# Designing an Fv against a Thermoplasmatales nucleotidyl transferase domain

This site asks an antibody to cover greasy side chains while accommodating the charged groups and exposed backbone among them. Burying a nonpolar surface generally pays, but burying a polar group without a partner has a cost. The target is a polymerase nucleotidyl transferase domain-containing protein from unclassified Thermoplasmatales. All structures and binding effects here come from computation, not measurement.

Target sequence: MDIFLENDLKRLRYLKNYEKVAESVKAICLKHDSKARVILFGSVLRGNWTGDSDIDLLVILQAPAAKDRITVDVWRKIEAPVEIHFSSEEMFKNWYMKFLDVYSEI

Starting Fv: VH: QVQLVQSGAEVKKPGASVKVSCKVSGYTFTYYSIHWVRQAPGKGLEWMGGFRPKYSKPIYAQKFQGRVTMTEDTSTDTAYMELSSLRSEDTAVYYCATMDRNGISASIDHPWGRGTLVTVSS VL: QSALTQPPSASGSPGQSVTISCTGTSSDVGFHFLLSWYQQHPGKAPKLMIYEANKRPSGVPDRFSGSKSGNTASLTVSGLQAEDEADYYCSSYNMFSKQYVFGTGTKVTVL

Numbering is sequential along each chain. Every round edits the incumbent, the best design so far, and edits carry forward only when the variant replaces it.

## CDR-H2, CDR-H3 and CDR-L1

Round 1 makes VH p.Arg52Lys, where the arginine only grazes target Glu83. Relative to the incumbent, the edit seems to leave predicted complex formation essentially unaffected. Lysine forms salt bridges with target Asp54 and Glu83, but VH Ser107 loses its hydrogen bond to target Asp68, which may offset the gain.

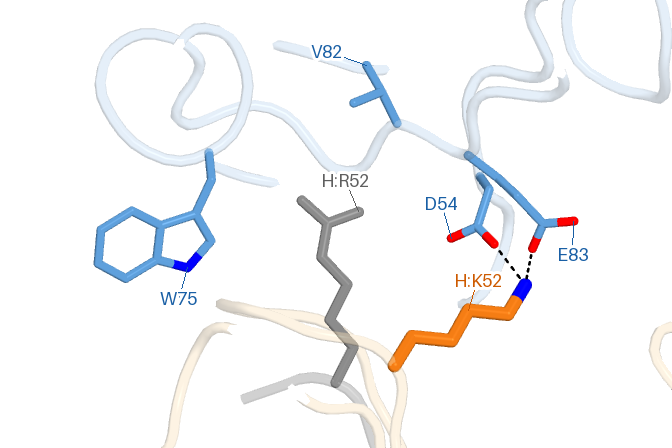
VH p.Arg52Lys near target Asp54 and Glu83, with the old side chain gray, the new one orange and target residues blue. Here and below, any dashes link polar atoms that lie close in one sampled model; the text counts only contacts that most of the models share.

Round 2 combines VH p.Tyr55Phe, p.Ala106Leu and p.Ser107Tyr with VL p.Leu34Tyr. VH Tyr55 lies against target Lys10 and Glu79 and makes a backbone hydrogen bond with Arg11, while VH Ser107 hydrogen-bonds to target Asp68. The other two have no lasting contact. Predicted affinity is raised, and this variant becomes the incumbent.

The pose shifts, and VH Thr30 leaves target Trp75. VH Phe55 adds packing with target Asn7 and Arg11, and VH Tyr107 keeps the Asp68 bond while reaching Trp75. VL Tyr34 rests against target His85 and hydrogen-bonds to it, whereas VH Leu106 finds no partner. The tyrosines plausibly help by pairing ring contact with a polar bond, but this round isolates no edit.

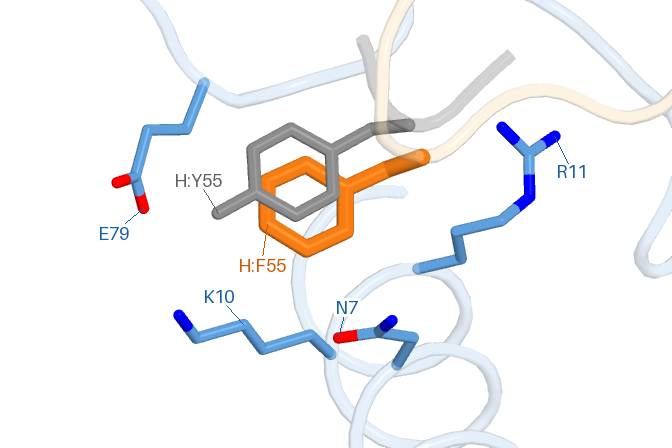
VH p.Tyr55Phe with target Asn7, Lys10, Arg11 and Glu79.

Round 3 makes VL p.Tyr34Ile, replacing the ring and hydroxyl that engage target His85. The edit is expected to weaken the complex. Isoleucine makes no lasting contact, probably because it is shorter and has no polar tip. VH Arg101 also loses a hydrogen bond to the target Ile84 backbone, gained in round 2.

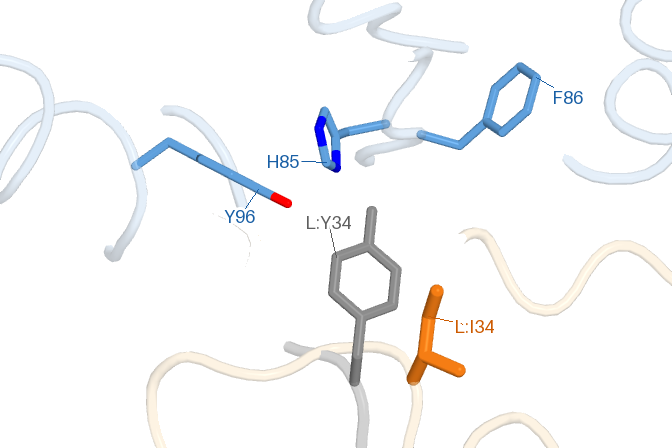
VL p.Tyr34Ile with target His85, Phe86 and Tyr96.

## CDR-H2 and the light-chain loops

Round 4 combines VH p.Ser56Asp and p.Lys57Tyr with VL p.Tyr34His and p.Glu52Arg. VH Ser56 brushes target Arg11, Asp54 and Pro81, and VL Tyr34 holds target His85. VH Lys57 and VL Glu52 form salt bridges with target Asp52 and Lys67, respectively. The set seems to strongly disfavor predicted complex formation. No reliable binding geometry emerges, so removal of the salt-bridge partners is only one possible cause.

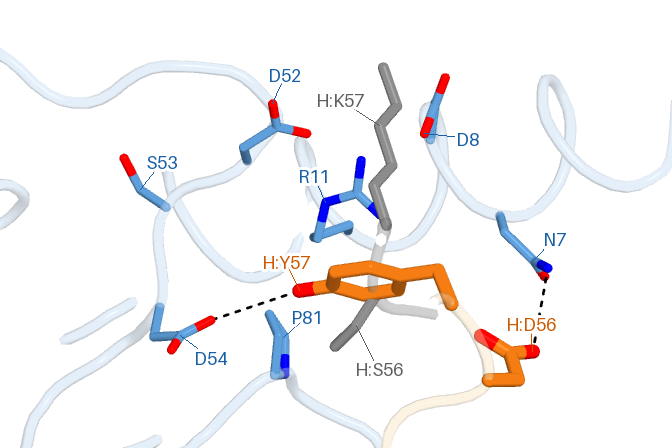
VH p.Lys57Tyr and p.Ser56Asp near target Arg11, Asp52 and Asp54.

In round 5, consider VH p.Arg52Tyr and p.Phe55His with VL p.Tyr93His and p.Phe96Met. VH Arg52 now bonds to target Asp54 and the Asp52 backbone, and VH Phe55 lies along the Arg11 region. VL Tyr93 hydrogen-bonds to target Glu83, while VL Phe96 nestles among target Phe41, Phe99 and Leu100. Predicted affinity is sharply lowered. The variant cannot be placed with confidence, perhaps because polar and nonpolar contacts are disturbed together.

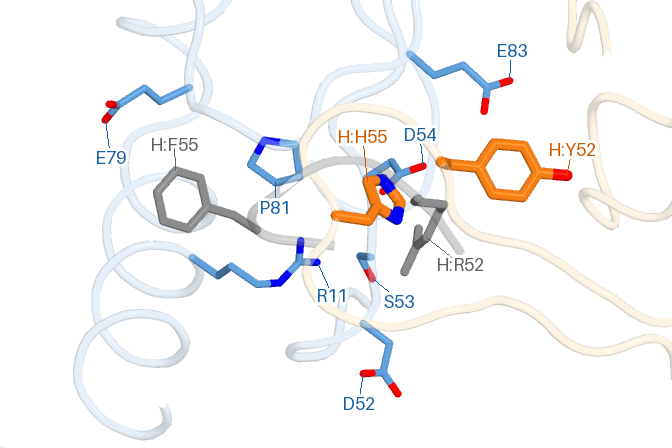
VH p.Phe55His and p.Arg52Tyr, overlaid on the earlier pose, near target Arg11, Asp54 and Glu79.

Round 6 makes VH p.Arg52Gln, p.Ser56Phe and p.Asn102Asp with VL p.Tyr34Ala. VH Arg52 pairs with target Asp54 and VL Tyr34 with target His85, while VH Ser56 and Asn102 only skim the surface. These edits are expected to weaken the complex greatly. The pose is uncertain, although losing a charge and the tyrosine ring could both contribute.

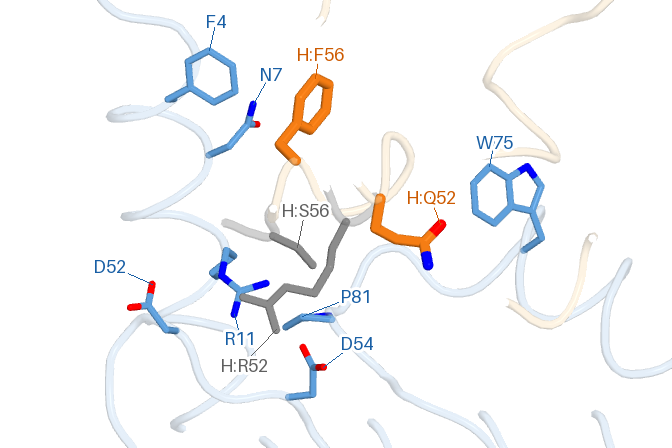
VH p.Arg52Gln and p.Ser56Phe near target Arg11, Asp52 and Asp54.

## Aromatic contacts of both chains

Round 7 combines VH p.Tyr32Ala, p.Phe55Trp and p.Tyr107Arg with VL p.Phe96Tyr. VH Tyr32 and Tyr107 both touch target Trp75, VH Phe55 lies by target Arg11, and VL Phe96 sits in the Phe41 pocket of the target. The combination seems to disfavor predicted complex formation. In a shifted pose, VH Ala32 and Arg107 lack lasting contacts, and VH Trp55 meets target Arg11, Ala80 and Pro81. VL Tyr96 moves to target Arg46, possibly because the nonpolar pocket offers its hydroxyl no partner.

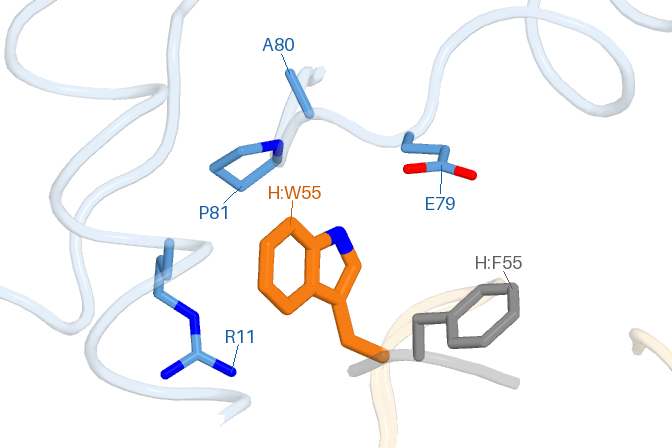
VH p.Phe55Trp, with the old binder overlaid on the new pose, near target Arg11, Ala80 and Pro81.

In round 8, consider VH p.Arg52Lys and p.Tyr107His with VL p.His32Trp and p.Phe33Leu. VH Arg52 engages target Asp54, and VH Tyr107 target Asp68 and Trp75. VL His32 touches target Trp95, and VL Phe33 spans target Met91, Trp95, Tyr96 and Phe99. Predicted affinity is neither appreciably raised nor lowered, so the incumbent stays.

The pose shifts, and VH Lys52 again bridges target Asp54 and Glu83, while VH His107 disengages. VL Trp32 stays on target Trp95, and VL Leu33 retains Met91 and Tyr96. Either the lost contacts matter little or gains mask them.

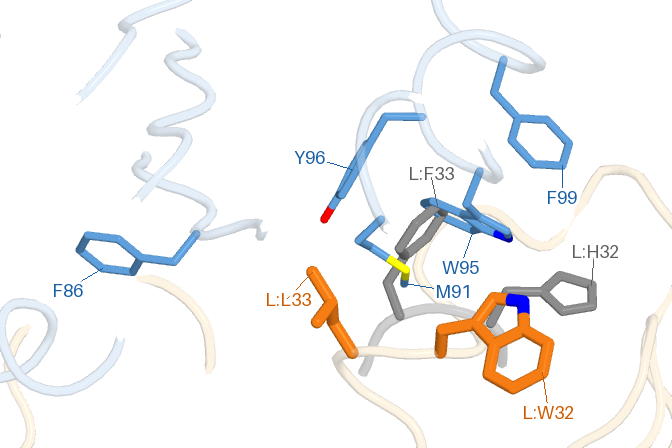
VL p.Phe33Leu and p.His32Trp with target Met91, Trp95, Tyr96 and Phe99.

## CDR-H3 and its surroundings

Round 9 makes VH p.Arg101Tyr, where the arginine hydrogen-bonds to the target Ile84 backbone. The edit is expected to strengthen the complex, and the variant takes over as incumbent. Tyrosine keeps that bond and adds packing against target Glu83 and His85, while VH Ile104 gains target Lys67 and Thr71. A flat, polar-tipped ring probably covers this strand better than a flexible, charged chain.

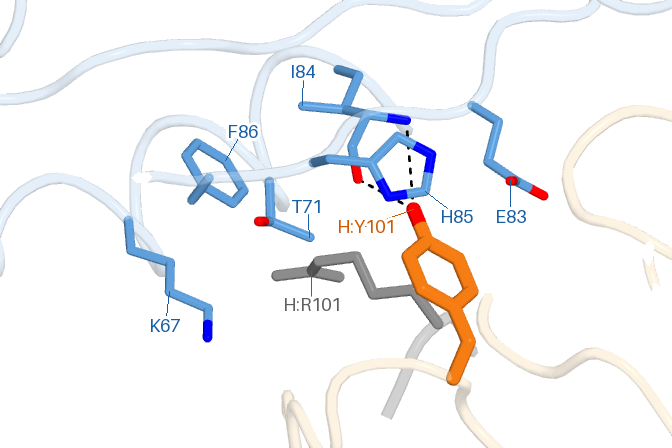
VH p.Arg101Tyr with target Glu83, Ile84 and His85.

Round 10 combines VH p.Phe55Glu and p.Ile104Trp with VL p.Ser26Leu and p.Tyr34Thr. VH Phe55 now rests on target Arg11, Asp54 and Pro81, VH Ile104 on target Lys67 and Thr71, and VL Tyr34 on target His85. VL Ser26 has no regular partner. The set seems to heavily disfavor predicted complex formation. No trustworthy pose results, leaving repulsion from target Asp54, tryptophan crowding and loss of the tyrosine as candidate reasons.

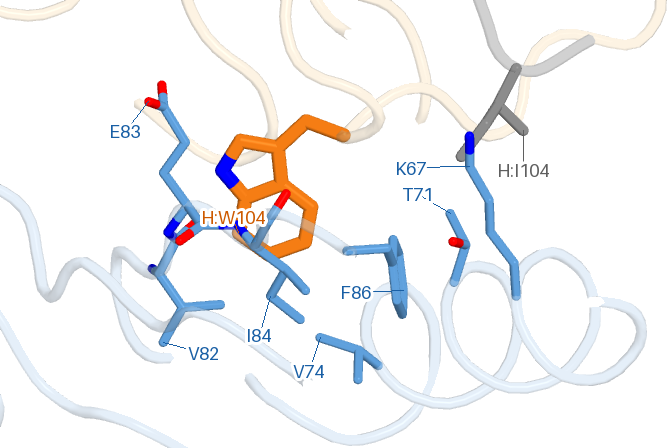
VH p.Ile104Trp, overlaid on the earlier pose, near target Lys67, Thr71 and Ile84.

## The surface from target His85 to Phe99

In round 11, consider VL p.Phe33Ile, at the ring touching target Met91, Trp95, Tyr96 and Phe99. Predicted affinity is about the same, and the incumbent stands. Like leucine earlier, isoleucine keeps only Met91 and Tyr96, suggesting that a smaller hydrophobic side chain suffices.

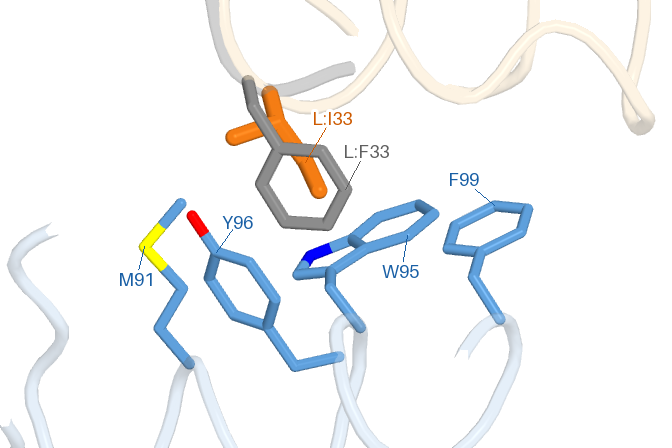
VL p.Phe33Ile with target Met91, Trp95, Tyr96 and Phe99.

Round 12 makes VL p.Met95His, where methionine fits against target His85 and Tyr96. This edit is expected to weaken the complex severely. With no dependable pose, the reason is tentative: a rigid, polar ring may not suit a space filled by a pliable, nonpolar chain.

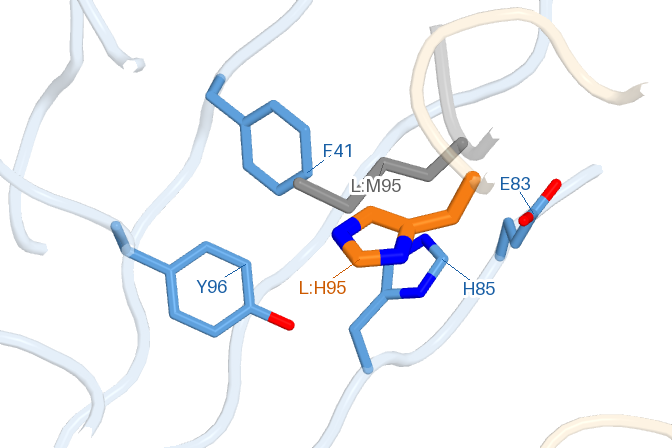
VL p.Met95His near target Phe41, His85 and Tyr96.

Round 13 makes VL p.Tyr34His alone, changing the hydrogen-bond partner of target His85. The edit seems to strongly disfavor predicted complex formation. Histidine only grazes His85, and VL Val29 and His32 lose target Phe99 and Trp95, respectively, though other contacts form nearby. Being aromatic and polar is apparently insufficient without tyrosine's reach.

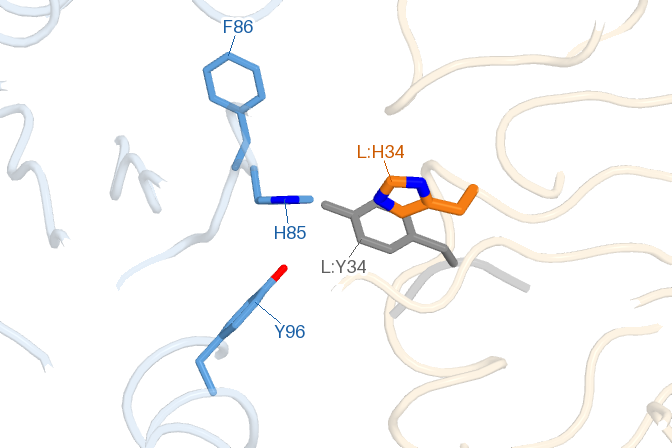
VL p.Tyr34His with target His85, Phe86 and Tyr96.

## CDR-H3 and the light-chain face

In round 14, consider VH p.Tyr101Phe with VL p.His32Gln, p.Phe33Tyr and p.Glu52Arg. VH Tyr101 bonds to the target Ile84 backbone, VL His32 and Phe33 cover target Trp95 and Phe99, and VL Glu52 pairs with target Lys67. Predicted affinity is lowered.

VH Phe101 keeps its packing but, lacking a hydroxyl, loses the bond. VL Gln32 disengages, VL Tyr33 turns to target Lys67 and Phe86, and VL Arg52 puts a like charge beside Lys67. Any of these could contribute.

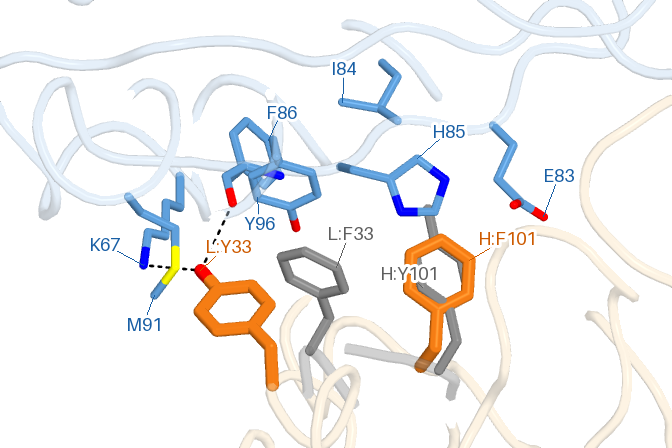
VL p.Phe33Tyr and VH p.Tyr101Phe near target Lys67, Ile84, His85 and Phe86.

Round 15 makes VL p.Tyr34Leu, restoring the starting residue in place of the ring on target His85. The edit is expected to weaken the complex greatly. Leucine has no lasting contact, VH Tyr101 loses target His85, and VL Phe33 loses target Trp95 and Phe99. VL Tyr34 therefore appears to support its neighbors too, and probably contributed to the round 2 gain.

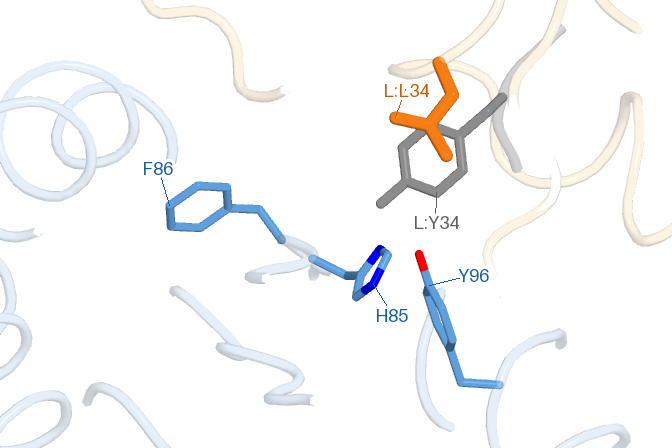
VL p.Tyr34Leu with target His85, Phe86 and Tyr96.

Round 16 combines VH p.Lys54Val and p.Ile104His with VL p.Met95Gln and p.Phe96Arg. VH Lys54 hydrogen-bonds to the backbone of target Trp75 and Ile78, and VH Ile104 touches target Lys67 and Thr71. VL Met95 and Phe96 lie against target Tyr96 and Phe41, respectively. The set seems to strongly disfavor predicted complex formation. No credible pose is found, plausibly because valine cannot make lysine's bonds and polar groups replace nonpolar packing.

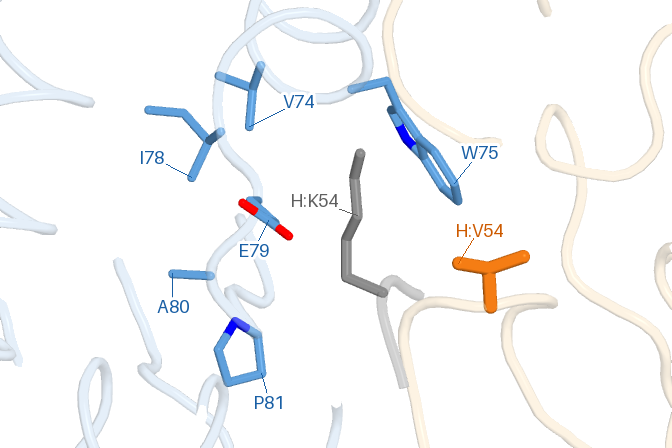
VH p.Lys54Val, overlaid on the earlier pose, near target Trp75 and Ile78.

## What the target wants

The best design comes from round 9 and carries VH p.Tyr55Phe, p.Arg101Tyr, p.Ala106Leu and p.Ser107Tyr with VL p.Leu34Tyr. It is predicted to bind far better than the start, with moderate confidence in the interface.

Final Fv: VH: QVQLVQSGAEVKKPGASVKVSCKVSGYTFTYYSIHWVRQAPGKGLEWMGGFRPKFSKPIYAQKFQGRVTMTEDTSTDTAYMELSSLRSEDTAVYYCATMDYNGISLYIDHPWGRGTLVTVSS VL: QSALTQPPSASGSPGQSVTISCTGTSSDVGFHFYLSWYQQHPGKAPKLMIYEANKRPSGVPDRFSGSKSGNTASLTVSGLQAEDEADYYCSSYNMFSKQYVFGTGTKVTVL

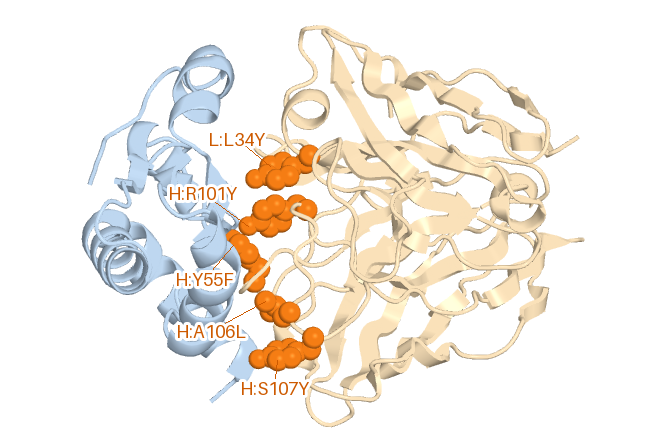
The final complex, with the target pale blue, the binder pale orange and side chains that differ from the start as orange spheres.

The predictions favor tyrosines at VL 34 and VH 101, each offering a ring and a hydrogen bond to the target strand from Glu83 to His85. They also favor methionine over histidine at VL 95, while VL 33 accepts phenylalanine or isoleucine. VH 52 accepts arginine or lysine near the target's acidic residues.

Evidence from combined edits is weaker. It favors keeping VL Phe96 in the pocket of target Phe41, Phe99 and Leu100, nonpolar side chains at VH 55 and 104, VH Lys54 by target Trp75, VH Lys57 by target Asp52, and VL Glu52 opposite target Lys67. The predictions argue against shorter side chains at VL 34, polar groups in the nonpolar contacts of CDR-L3, and a positive charge at VL 52.